Mutating a minibinder against a carrier domain-containing protein

The target is a carrier domain-containing protein from Microbacteriaceae.

Target sequence: MEKDALLELVAEILEVEEASATETLEAQGWDSLANLAFIAEIDERLGVQIDADELAKAVTVDDLQALITAQS

Starting minibinder: SMAQRKAAVLQGMLFTVLLYFYKNPLPVPELEKVVEQLEDILEGMEEALAGETDEGFRHLLERYIKFTKKQLEEAKRRAAAQ

Predicted starting complex, target first:
């Protein structure tokens, strides 16, 4: 998934105008519900099954992008 | 509070149901069960919201309700597509 599209998705999940690629997910308000929303959206958009335990380790948007690639 | 405890149980049920829902393709009878479970969870969350006065917790419930409604629509869509 393109980084710009991923940032847009993260902003949608967080319900903010713009997500930061440099701040941590947690600092931007990312929580367990956001993890679940991410799993749902990636399944619906890409047909990729994100492992919840691996997702819990993600710290930044770059980590989310790498996870999508790894589990594709 | 009692509303907060109820919401915590419903959040756990939501996680369980949806991780199951997204793990593998499900046949229609299982999709219909997911729909029913999500409808019950949604009703319970709306009841908890009605009983809650703390603004922080109300906001959290509203996020869960909005998300649960979206997942309910997706589960219904998959059940209808079979």

All structures and binding effects described here come from computation, not from experiment.

What does F15T do in the binder's first helix? It gives a better predicted binder, which becomes the current lead. The phenylalanine lies against the target's S32 and L36, while threonine touches only L36. Since giving up a contact helps, the ring may be more bulk than this spot comfortably takes.

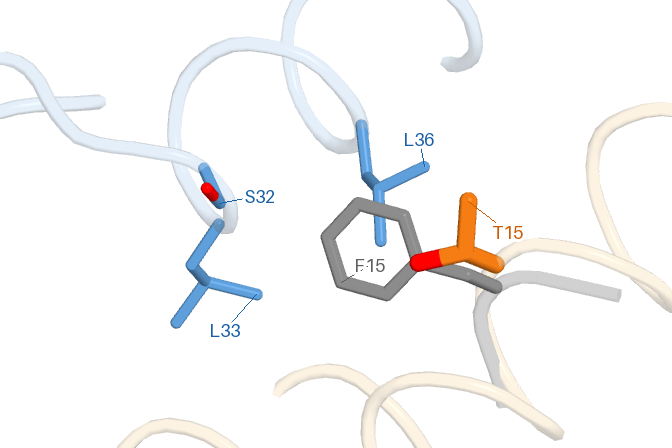
F15T beside target S32, L33 and L36, with the old side chain gray, the new one orange and target residues blue. Each close-up shows one of several predicted models, with close polar atoms joined by dashes; some don't hold up in repeat predictions, and the text doesn't count them.

How does L19F+E74S fare on top of that? It is a far poorer predicted binder and is dropped. Binder position 19 meets target A52 with either side chain. In the third helix, serine removes a negative charge beside target E44 but hardly reaches that residue, and binder Y22 loses its hydrogen bond to E44. Either mutation could be responsible.

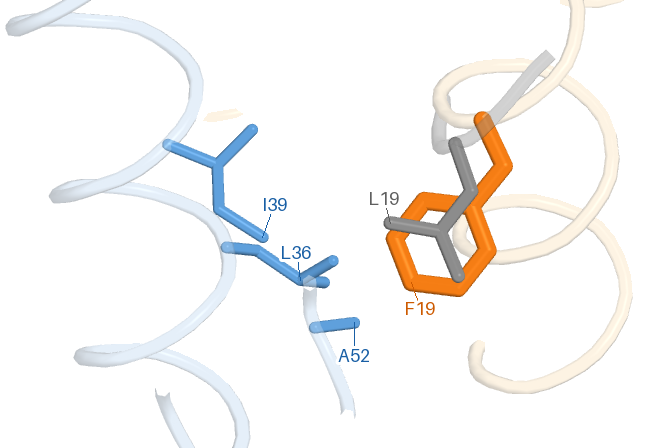
L19F with target L36, I39 and A52.

What about L19F+R63P+F67E? This step yields a far poorer predicted binder, with no reliable placement on the target. In the current lead, R63 forms a salt bridge with target D31 and leans on L33, while binder F67 covers target L33, L36 and A37. Proline may disturb the third helix, and glutamate would bring a charge onto a nonpolar patch.

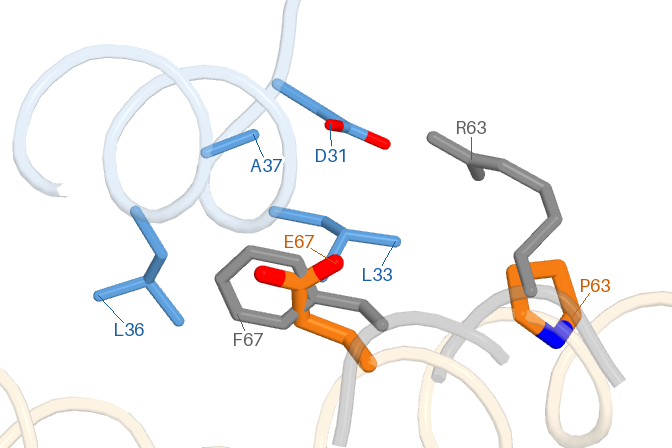
F67E and R63P with target D31, L33, L36 and A37.

Does L19M alone make a difference? Yes, it makes a poorer predicted binder, so leucine stays. Methionine contacts target I39 in place of A52, and binder F67 picks up target A40. Both side chains are hydrophobic, which suggests that shape matters here, with branched leucine fitting better than a longer, more flexible chain.

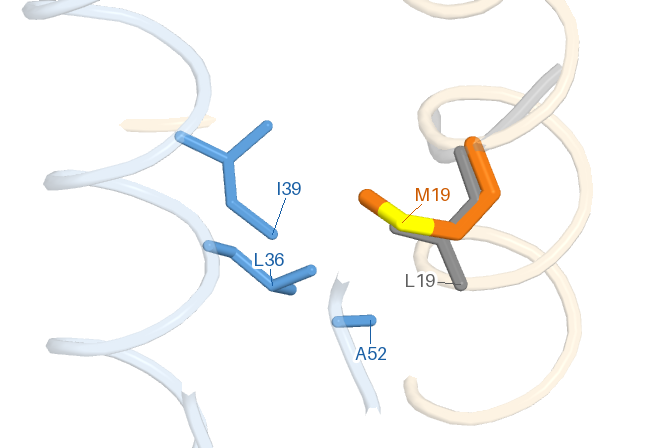
L19M near target L36, I39 and A52.

What happens with R63K+K70I+Q71F, all in the third helix? The result is a far poorer predicted binder whose position on the target is uncertain. Isoleucine cannot keep the salt bridge from binder K70 to target E41, and lysine may not replace R63 against target D31. Phenylalanine also adds bulk where Q71 only grazes target A40 and E44. These possible costs cannot be separated.

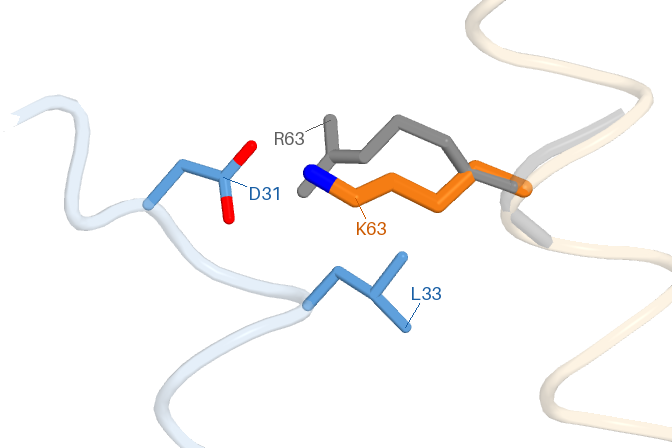
R63K with target D31 and L33, the variant overlaid on the current lead's pose.

How does position 15 respond to T15W? The variant is a poorer predicted binder, and threonine remains. Tryptophan reaches target S32 and N35 as well as L36, and binder L18 gains contact with L36, but binder Y22 comes away from target I39. Both aromatic residues tried here trail threonine despite touching more of the target, perhaps because a large ring changes how the helix settles.

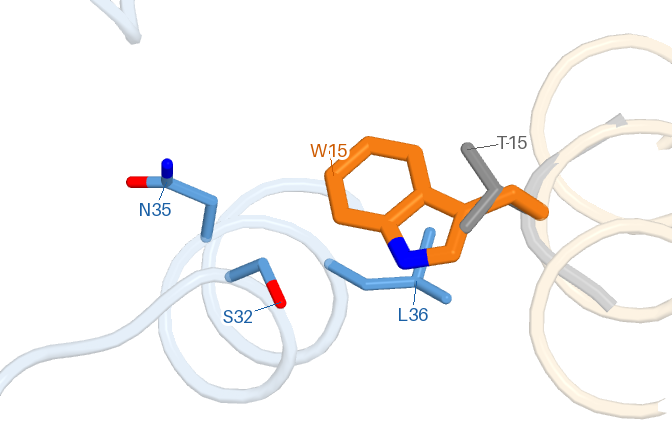
T15W among target S32, N35 and L36.

Where does K23S+Y64T+F67Q take the design? To a far poorer predicted binder. Binder K23, in a loop, has only a glancing contact with target Q49 to lose, and position 64 still meets target L33 as threonine. Glutamine at 67 keeps target L33 and A37 but lets go of L36. Trading a hydrophobic ring for a polar amide is a likely cost, though it is not tested alone.

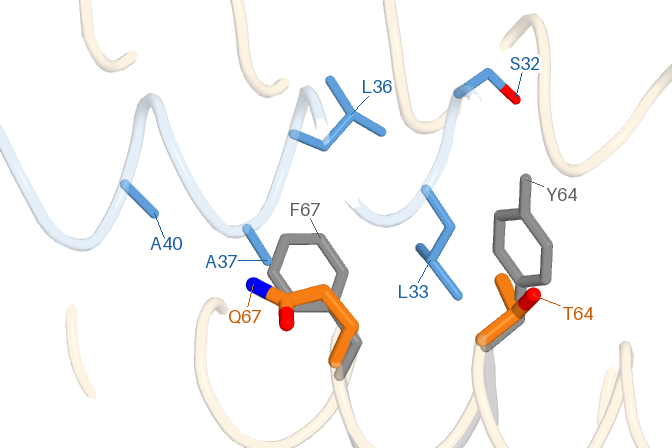
F67Q and Y64T with target S32, L33, L36, A37 and A40.

What comes of Y22K+K23R+Y64R? It is a far poorer predicted binder too. Lysine at 22 makes salt bridges with target D43 and E44, but lacks the tyrosine's contact with target I39. The two arginines keep their predecessors' partners, target Q49 faintly and L33 more fully. New charge pairs apparently do not make up for removing two aromatic rings from the interface.

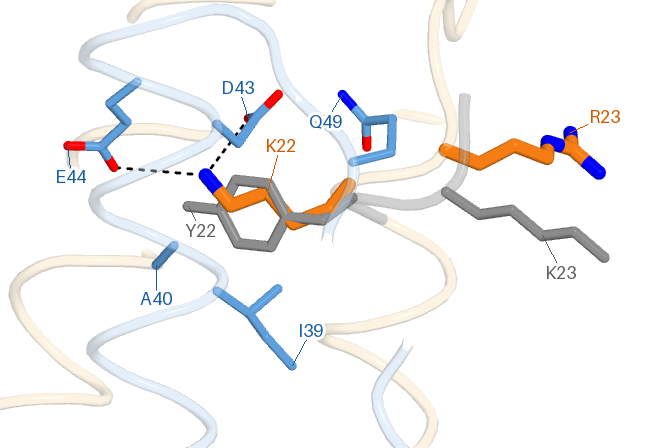
Y22K and K23R with target I39, A40, D43, E44 and Q49.

And A48I+E74V? This pair makes a better predicted binder and joins F15T in the current lead. Valine keeps the contact with target E44 without setting a negative charge beside it. Binder R77 and R78 now form salt bridges to E44, although Y22 loses its hydrogen bond there. Relief of repulsion is a plausible reason, but position 48, in the second helix and without lasting target contact, could contribute through the binder's fold.

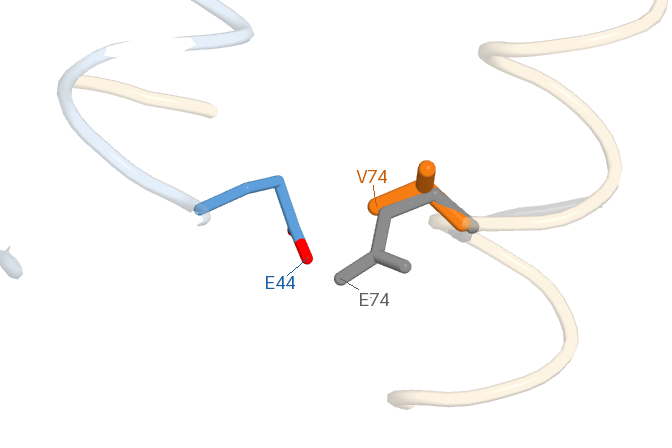
E74V next to target E44.

How does R63N+F67L+R77K compare with this new lead? It is a far poorer predicted binder, and no dependable complex emerges. Asparagine cannot make the salt bridge to target D31, leucine offers less surface to target L33, L36 and A37, and lysine alters a partner of target E44. Without a trustworthy structure, these explanations remain tentative.

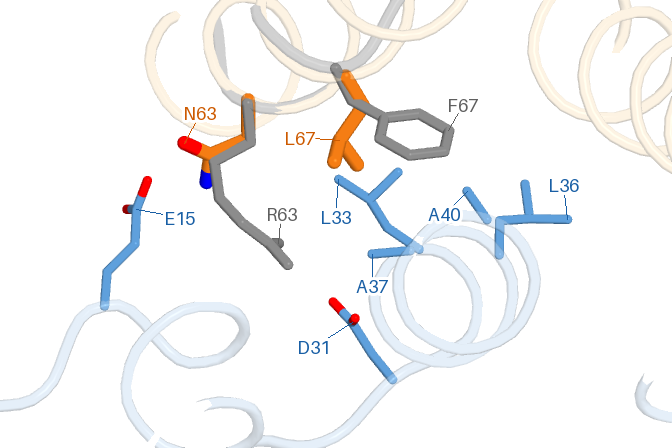
F67L and R63N overlaid on the current lead's pose, with target E15, D31, L33, L36, A37 and A40.

What is the effect of Q71R+R77V+R78E? The design becomes a far poorer predicted binder. The new R71 rests on target A40 and pairs with E41 and E44, but positions 77 and 78 disengage, losing their salt bridges to the target's D43 and E44 patch. Binder Y22 regains its hydrogen bond to E44 while leaving target I39. Glutamate at 78 may also be repelled by this acidic surface.

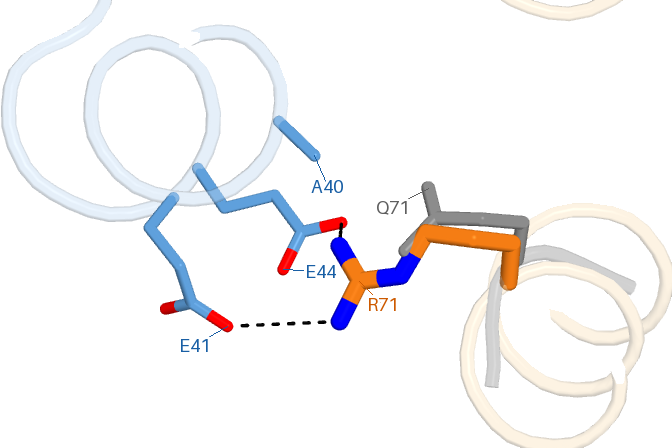
Q71R with target A40, E41 and E44.

How does L19W+Y22H+K23L turn out? It is a poorer predicted binder and is set aside. Tryptophan still meets target A52, leucine settles against target Q49, and histidine hydrogen bonds to target D43 but misses I39. Target E44 gains a hydrogen bond from binder Q71 while losing its salt bridges with R77 and R78. The losses seem to outweigh the additions.

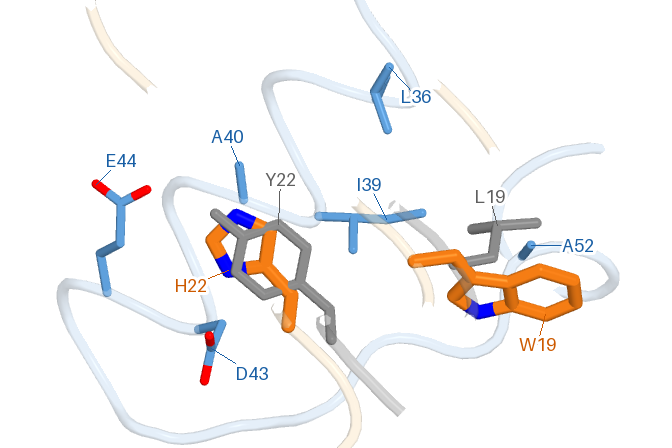
Y22H and L19W with target L36, I39, A40, D43, E44 and A52.

What does T15A+L18V+L60N bring? A better predicted binder, so all three mutations enter the current lead. Alanine holds on to target L36, valine reaches it where L18 did not consistently do so, and binder L19 now joins them. Smaller side chains may let the first helix close around L36. Binder position 60 makes no regular target contact before or after, and no single mutation can be credited.

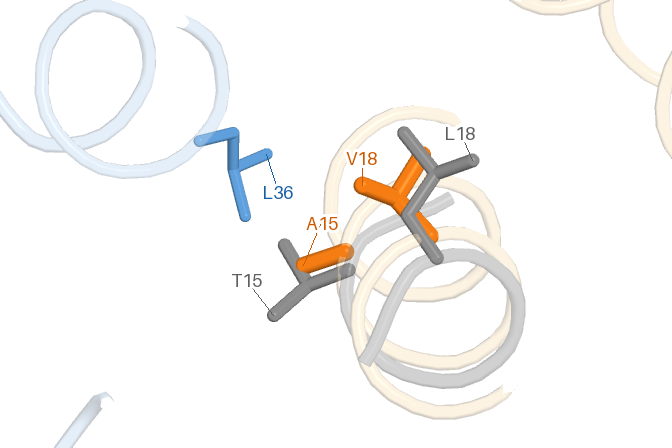
T15A and L18V around target L36.

Does L19I+K66R change anything? The variant is about as good a predicted binder as the current lead, which stays. Isoleucine keeps target L36 and A52, and arginine keeps the salt bridge with target E15. Both swaps preserve the chemistry and the partners, which probably explains the tolerance.

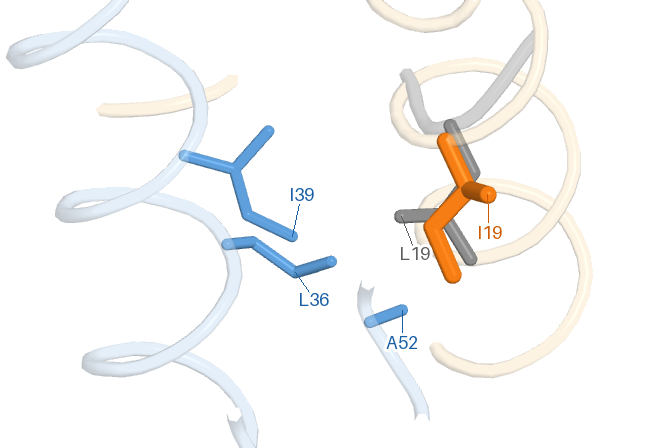
L19I with target L36, I39 and A52.

What follows from F67A+R78L? A far poorer predicted binder, which cannot be placed on the target with confidence. Alanine leaves only a methyl group where the ring spanned target L33, L36 and A37, and leucine has no charge to offer target D43 and E44. Either loss, or both, could account for the drop.

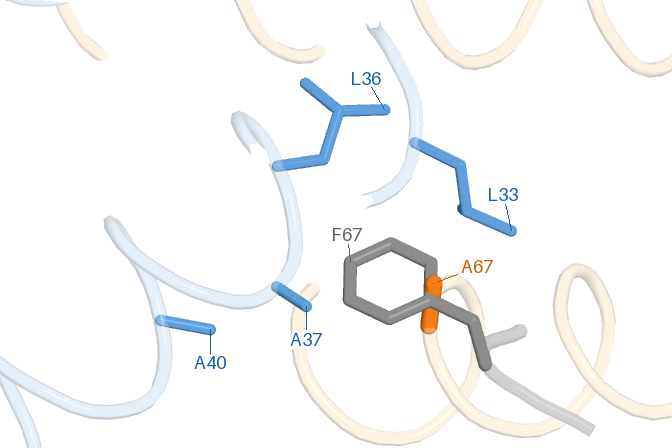
F67A with target L33, L36, A37 and A40.

How does the design take L19H+Y22N+R78K? It comes out a far poorer predicted binder. Histidine only skims target L36, I39 and A52, and asparagine keeps target I39 and D43 but loses A40. Lysine pairs with D43 alone, and binder V74 also parts from target E44. More polar residues at 19 and 22 probably suit this largely hydrophobic surface less well, though R78K may share the blame.

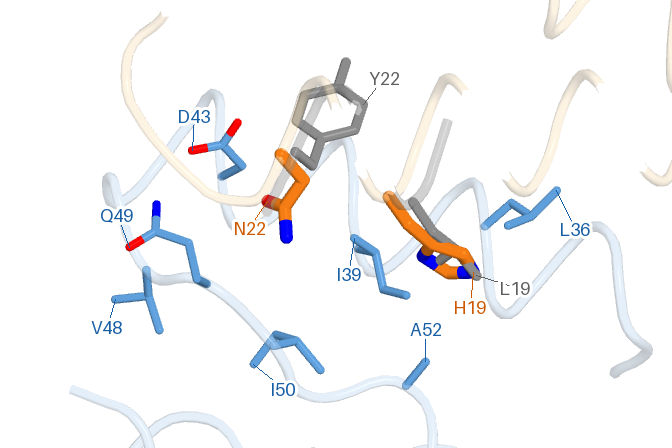
Y22N and L19H with target L36, I39, D43, V48, Q49, I50 and A52.

What about A15G+V18I? This step gives neither a clearly better nor a clearly poorer predicted binder, and the current lead is kept. Glycine scarcely reaches target L36, while isoleucine contacts it as valine does. Position 15 may need little side chain, or the larger residue at 18 may compensate.

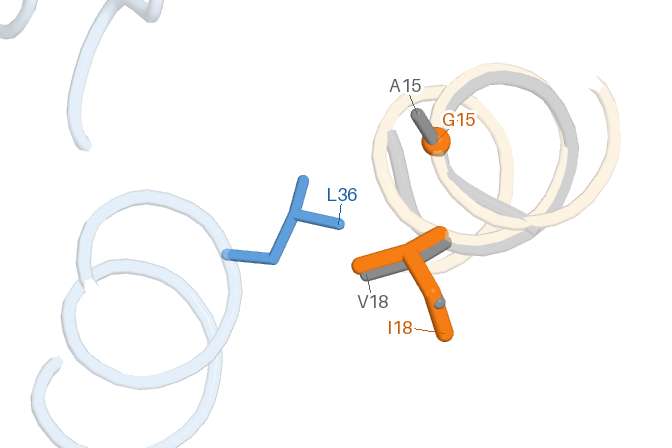
V18I and A15G beside target L36.

The best design overall carries F15A+L18V+A48I+L60N+E74V. It is a far better predicted binder than the start, and its interface is modelled with confidence.

Final sequence: SMAQRKAAVLQGMLATVVLYFYKNPLPVPELEKVVEQLEDILEGMEEILAGETDEGFRHNLERYIKFTKKQLEVAKRRAAAQ

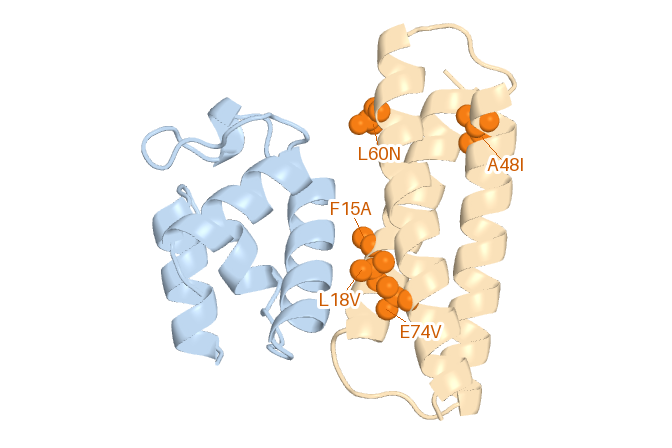
The final complex, with the target pale blue, the binder pale orange and side chains that differ from the start as orange spheres.

Against this target, the predictions favor a hydrophobic center flanked by positive charges. On the binder's first helix, that means a small residue at 15 and branched aliphatic residues at 18 and 19, gathered around target L36, with tyrosine at 22 spanning target I39, A40 and D43. On the third helix, Y64 meets target L33 and F67 covers target L33, L36 and A37. Every variant that replaces F67 is a far poorer predicted binder, although each carries other mutations too.

Around that center, binder R63, K66 and K70 pair with target D31, E15 and E41 respectively, while binder R77 reaches target E44 and R78 reaches both D43 and E44. Neutral valine at binder position 74 appears to suit this acidic neighborhood. The predictions argue against aromatic bulk at 15 and methionine at 19 and, on the less direct evidence of combined mutations, against polar replacements in the center, acidic residues facing target D43 and E44, and giving up the existing salt bridges. Extra contacts alone do not make a better predicted binder.